Student: This site mixes exposed hydrophobic side chains with acidic and basic ones. How does a nanobody cover the greasy part while satisfying the charges around it?

Tutor: That is the problem posed by this cysteine dioxygenase from Flavobacteriaceae. All structures and binding effects here come from a prediction model, not from laboratory measurement.

Student: The target sequence is MNSTKIPQDPVQTLSELISVLDEEERANYTTILKSLNLPITEFEKYATWSNTCYTRNCIVENENFELILICWENEQSTPVHDHGGEECWVRFLKGEFKENIYKENDEGQLDIVKTTRTQSGDISYMVDFMGYHNLENLSNKRSMSLHLYAKPIKDCNVYDVKRNKFVRKELSYDTLEGIQQTKTKKTKKSICLN

The starting nanobody, numbered sequentially rather than by an antibody scheme, is EVQLVESGGGLVQTGDSLRLSCAASGSTPPIYSAAWFRQAPGKQRELVARVRSSGSTRYADFAKVRFTISRDTAKQTVYLQMSSLRPEDTAVYYCAVDIDFQAYWGQGTQVTVSS

Backbone model:
Amino acid sequence: MNSTKIPQDPVQTLSELISVLDEEERANYTTILKSLNLPITEFEKYATWSNTCYTRNCIVENENFELILICWENEQSTPVHDHGGEECWVRFLKGEFKENIYKENDEGQLDIVKTTRTQSGDISYMVDFMGYHNLENLSNKRSMSLHLYAKPIKDCNVYDVKRNKFVRKELSYDTLEGIQQTKTKKTKKSICLN
Amino acid sequence: EVQLVESGGGLVQTGDSLRLSCAASGSTPPIYSAAWFRQAPGKQRELVARVRSSGSTRYADFAKVRFTISRDTAKQTVYLQMSSLRPEDTAVYYCAVDIDFQAYWGQGTQVTVSS
């Protein structure tokens, strides 16, 4: 990670976080996310929960980034996926997670190249050229993670275990700025595999 | 310690070509994958091109025809061949590499394309 020279006061509210992200260059986003000292209650007001799939709760989206709270029931996980060509930061807010990093071998198969167990406060940074990953809630309870993408991601490649190949999947939000979103039947069924 | 040195930038005319280089120095593990990004004044950095360990490439729309990313694993070096340059290509160009599953960024090299 490149060193930052910008000293930052601790970010104390979500509105302040959004303002800082609007003003700062992407090279500083890791430092900004590390400096977060928000009570979990700032995030819980955006939280929604589903027993069938983790939820994607968009706090803000604009032309330069999107900020998403993902809420995980026990044992929920993502499929293996990429980030649509964009830089991605994940701040783990609550609970314990496993992150696997995957790369394609010469035969088009996925090899796990790194596994990390994370806890509250940890940050994962990934750029599309680095490969694919999945996240799994390891907590025996609800967990939360904050996702920052360098641009809103409309779709990504998702590994379809049954077909043994990547398929392009359209992404959608469960809520946008606290408002429940209406989903198409196709989108609702295609994103979550557990 | 990983250090990346970008070179090959400069001032050129519309229609010219440039080849950017990004070399990892020191005793480093192999570069698994790499990318070039660019940042124009007042804008956020954006992907130009990337190459994965498999050799698979991806290009931004503005780069698909005019730019080629490549790498020389023996030299631990990544290249961006840019042709048919236009004033809107004026930016600082950054190399980014994946070494041992960590992202490293170069300091950037200025490309200025005059009309």

Where does it sit?

Tutor: Binder S33, A35 and A96 gather around target F129. Binder R50, R52 and R58 pair with target D128, and binder D98 with target K103. Each trial is compared with the parent sequence, the best design so far.

Student: What does S54T in CDR2 do?

Tutor: It is predicted to be tolerated. Serine only grazes target E104, whereas threonine rests against it, but that brings no clear benefit. The parent sequence stays.

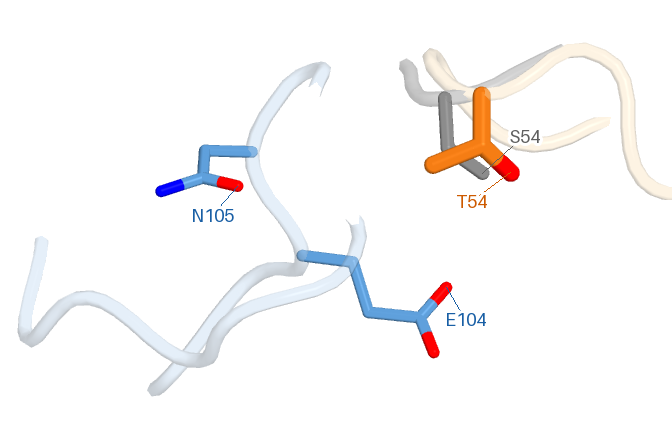
S54T near target E104 and N105, with the old side chain gray, the new one orange and target residues blue. Each close-up shows one of several predicted models, with close polar atoms joined by dashes; only those that persist from model to model count as bonds in the text.

Student: And F101K in CDR3?

Tutor: Predicted binding is about the same, so the swap is not kept. Phenylalanine lies against target K103 and V113, and lysine against V113 and K114. The ring appears dispensable.

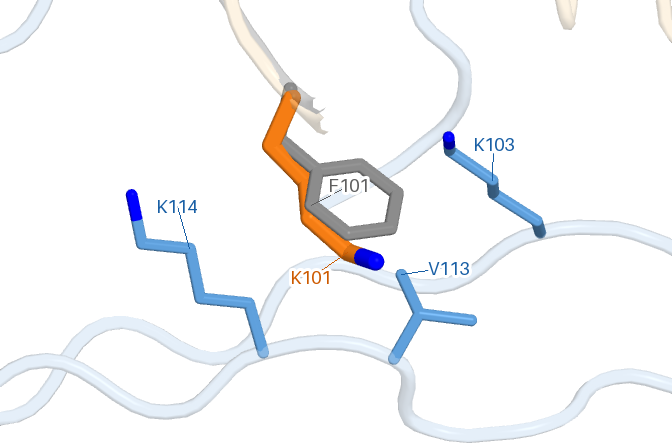
F101K with target K103, V113 and K114.

Student: What about F101N?

Tutor: This is predicted to strengthen binding. Asparagine contacts target V113 and K114, as lysine does, but also hydrogen-bonds to K103 and the V113 backbone. A short, neutral amide probably suits this lysine-flanked spot. Binder Y32 also gains a hydrogen bond to the target E104 backbone. F101N joins the parent sequence.

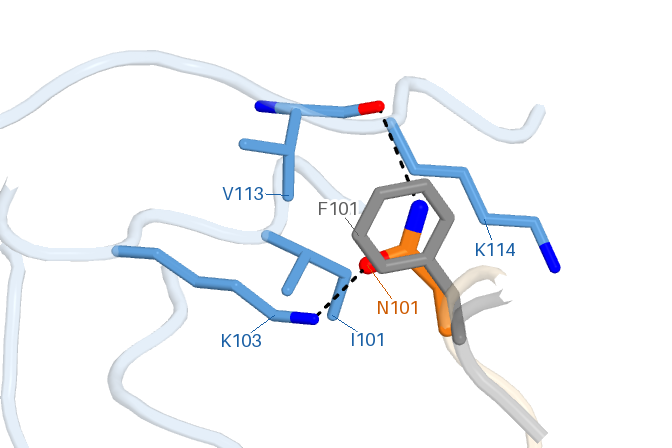
F101N with target I101, K103, V113 and K114.

Student: How does Y32L in CDR1 fare?

Tutor: It is predicted to be advantageous and is carried forward. Leucine gives up tyrosine's bond to the target E104 backbone and only brushes K103. However, binder R52 gains a salt bridge to target D82 and packing against D128 and F129. The benefit may therefore be indirect, with the smaller residue letting CDR2 settle.

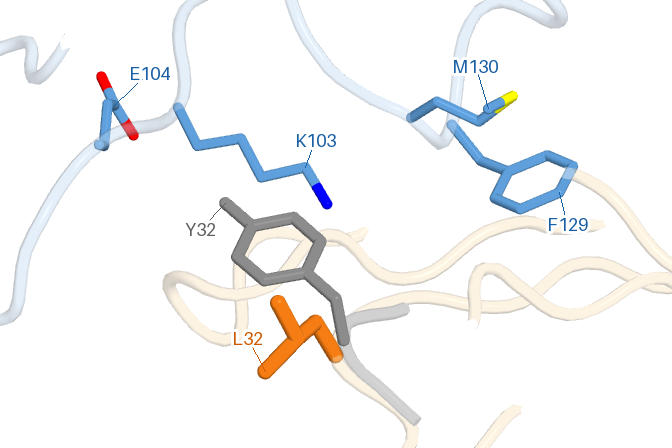
Y32L with target K103, E104, F129 and M130.

Student: What happens with D98Y in CDR3?

Tutor: Binding is predicted to weaken, so aspartate stays. Tyrosine still meets target F129 and M130, but the salt bridge to K103 disappears, as does binder N101's hydrogen bond to that lysine. Aspartate may hold the lysine where both can reach it.

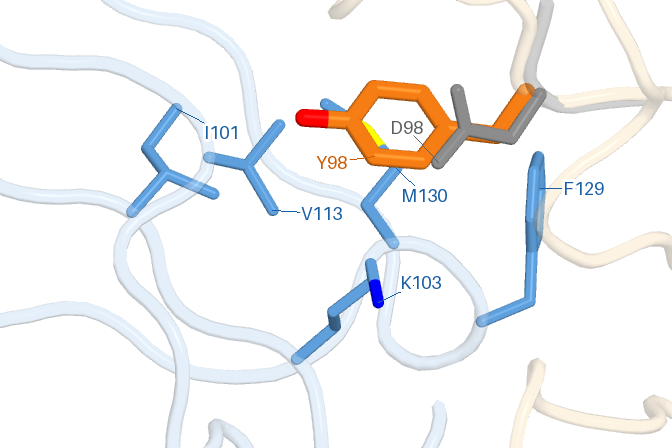
D98Y with target I101, K103, V113, F129 and M130.

Student: And A96F, also in CDR3?

Tutor: The swap is predicted to be damaging and is dropped. Alanine touches target F129, while phenylalanine also reaches V127 and M130. Yet binder R52 loses its packing and backbone hydrogen bond with target D128. The added bulk seems to disturb better contacts than it makes.

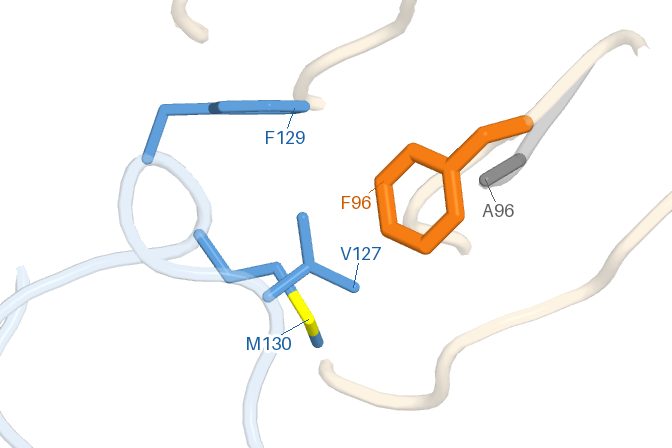
A96F with target V127, F129 and M130.

Student: What about A96Y?

Tutor: It is predicted to be severely damaging, and alanine remains. No reliable binding arrangement emerges, so there are no new contacts to interpret. Both aromatic swaps suggest that space beside target F129 is limited.

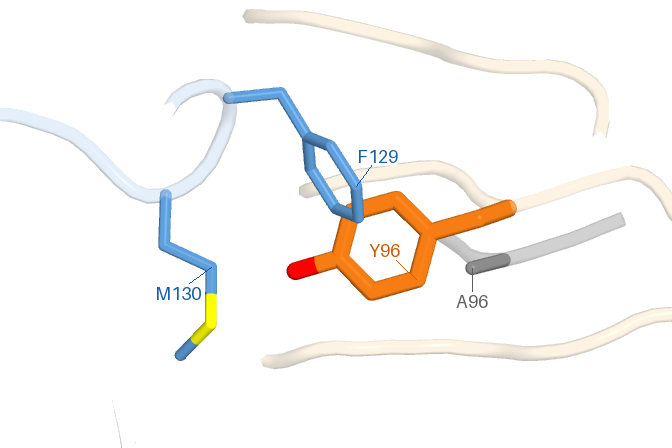
A96Y with target F129 and M130.

Student: What does R52K do in CDR2?

Tutor: It is predicted to weaken binding sharply. Arginine bridges target D82 and D128, bonds to the D128 backbone and Y132, and lies against residues including F129 and G131. Lysine keeps only the Y132 hydrogen bond. Its single amino group apparently cannot replace the broad, flat guanidinium, so arginine stays.

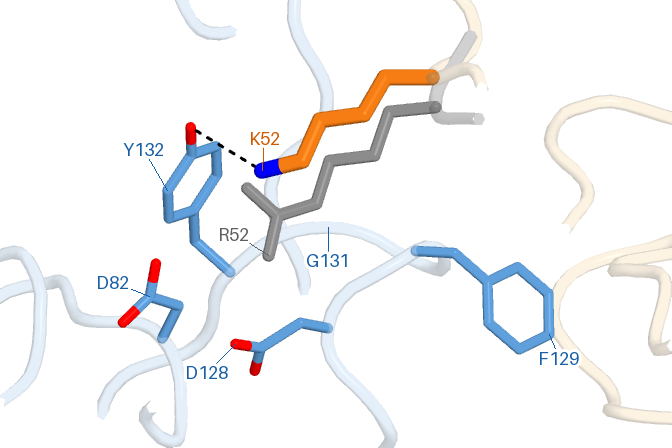
R52K with target D82, D128, F129, G131 and Y132.

Student: How about A35V in CDR1?

Tutor: The prediction is a strongly damaging swap, which is discarded. Both residues touch target F129, but with valine, binder F37 leaves target V127 and binder Q44 trades target E24 and E25 for K151. Binder R45 also nears the like charge of target R26. The branched side chain may nudge the framework out of position.

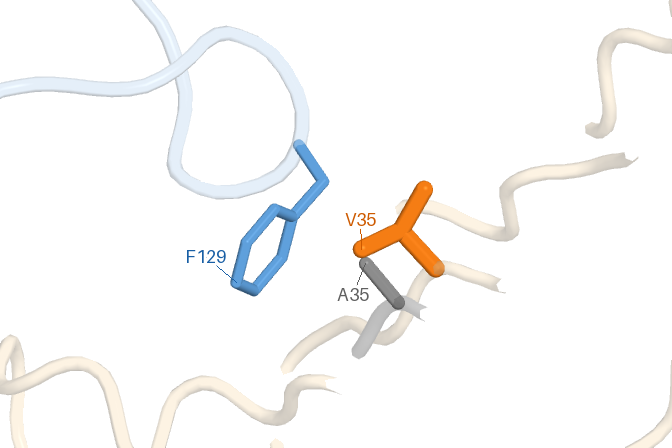
A35V beside target F129.

Student: And D98V?

Tutor: Predicted binding weakens greatly, leaving the parent sequence unchanged. Valine preserves contact with target F129 and M130 but cannot pair with K103, and binder S54 loses a hydrogen bond to target E104. Hydrophobic contact again seems a poor substitute for the charge.

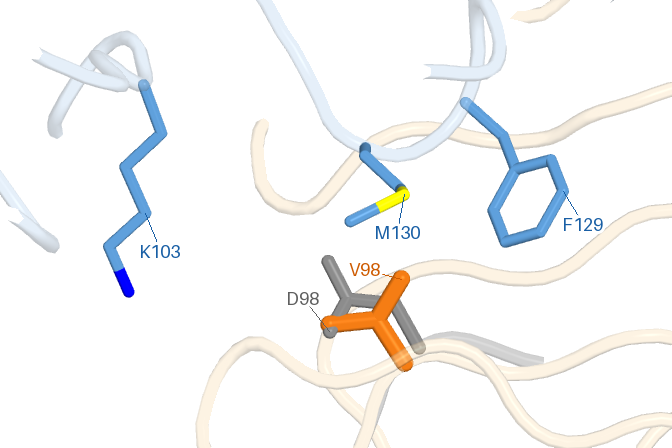
D98V with target K103, F129 and M130.

Student: What comes of V51T in CDR2?

Tutor: It is predicted to be damaging and is not kept. Valine hardly reaches target F129, and threonine makes no consistent target contact. Binder R52 loses packing on target D128, and binder N101 its bond to target K103. Direct contacts explain little, though valine may support the loop from within.

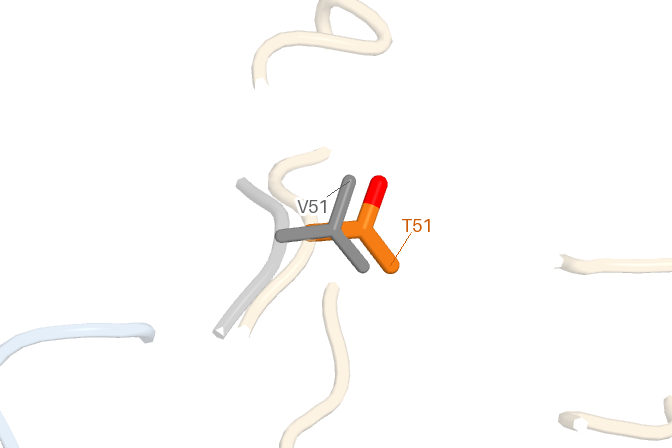
V51T, with no target residue close enough to be drawn.

Student: And its neighbor, R50K?

Tutor: This is predicted to weaken binding, so arginine is retained. Lysine keeps the salt bridge to target D128 and the contact with F129, but the nanobody shifts. Binder Q44 leaves target E24 and E25, and binder R45 approaches the positive charge of target R26. Arginine's shape may help set the orientation.

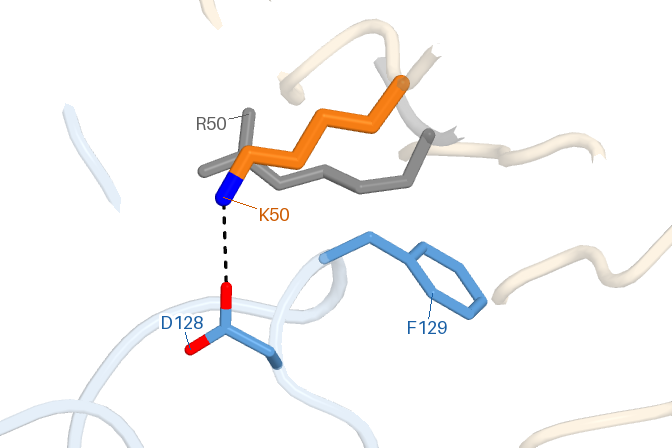
R50K with target D128 and F129.

Student: What does S53K do in the same loop?

Tutor: It is predicted to be heavily damaging, and serine stays. Serine skims target K103 and E104, while lysine skims E104 and D106 without forming a salt bridge. Further away, binder Q44 loses its hydrogen bonds to the target E24 and R26 backbones. The local contacts do not explain so large an effect.

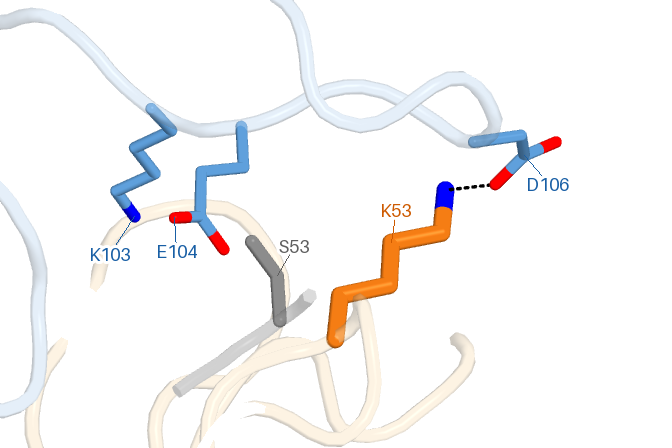
S53K with target K103, E104 and D106.

Student: How does S33G in CDR1 turn out?

Tutor: Binding is predicted to strengthen, and the swap enters the parent sequence. Serine presses on target F129 and hydrogen-bonds to its backbone, whereas glycine scarcely touches it. Binder R50 gains packing against target D128, although some contacts elsewhere lapse. Extra room or backbone freedom may outweigh the lost bond, but the contacts do not settle this.

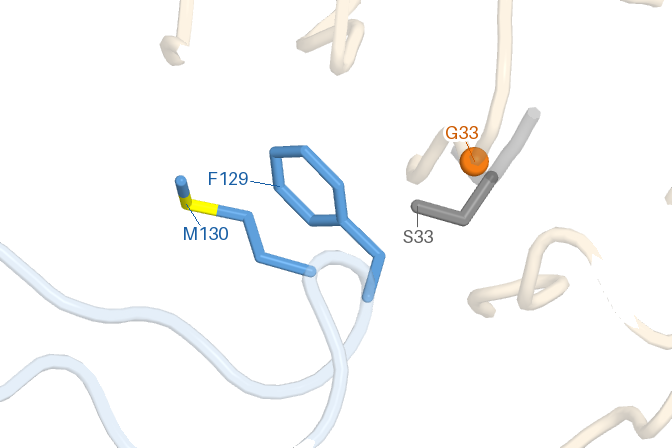
S33G with target F129 and M130.

Student: And D98A?

Tutor: It is predicted to weaken binding markedly and is dropped. Alanine still touches target F129 and M130, but neither it nor binder N101 bonds to target K103. Large, branched and small replacements all lose the salt bridge, which points to charge rather than size.

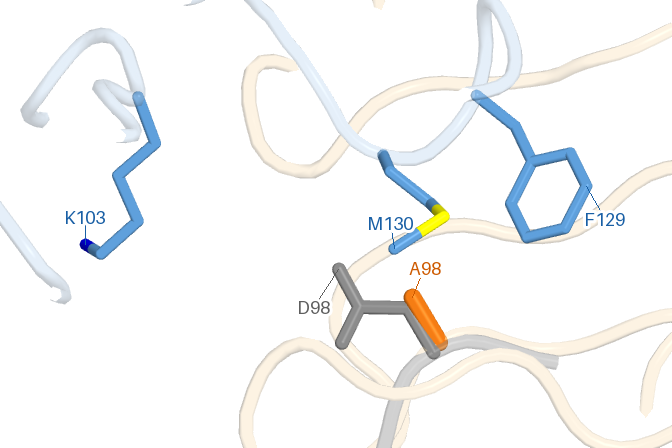
D98A with target K103, F129 and M130.

Student: Which design comes out best overall?

Tutor: The one carrying Y32L+S33G+F101N, which has a confidently modelled interface and is predicted to bind far more strongly than the starting nanobody.

Its sequence is EVQLVESGGGLVQTGDSLRLSCAASGSTPPILGAAWFRQAPGKQRELVARVRSSGSTRYADFAKVRFTISRDTAKQTVYLQMSSLRPEDTAVYYCAVDIDNQAYWGQGTQVTVSS

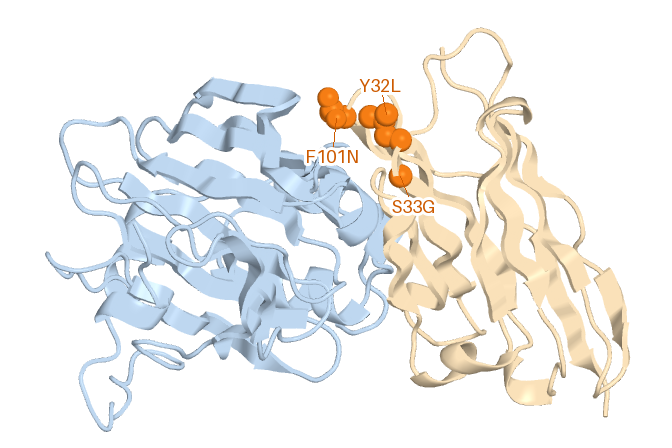
The final complex, with the target pale blue, the binder pale orange and side chains that differ from the start as orange spheres.

Student: So what does this target want from a binder?

Tutor: The predictions favor small residues around target F129: glycine at binder position 33 and alanine at 35 and 96. They favor arginines at 50 and 52 facing target D128, with R52 also reaching D82. Target K103 is best met by aspartate at binder 98 and asparagine at 101. Leucine is preferred to tyrosine at 32.

Binder Q44, R45 and W105 supply framework contacts around target R26 and E87, and binder R58 also pairs with D128, though none of these is varied here.

The predictions argue against added bulk at binder 35 or 96, lysine at 50, 52 or 53, threonine at 51, and removing the charge at 98.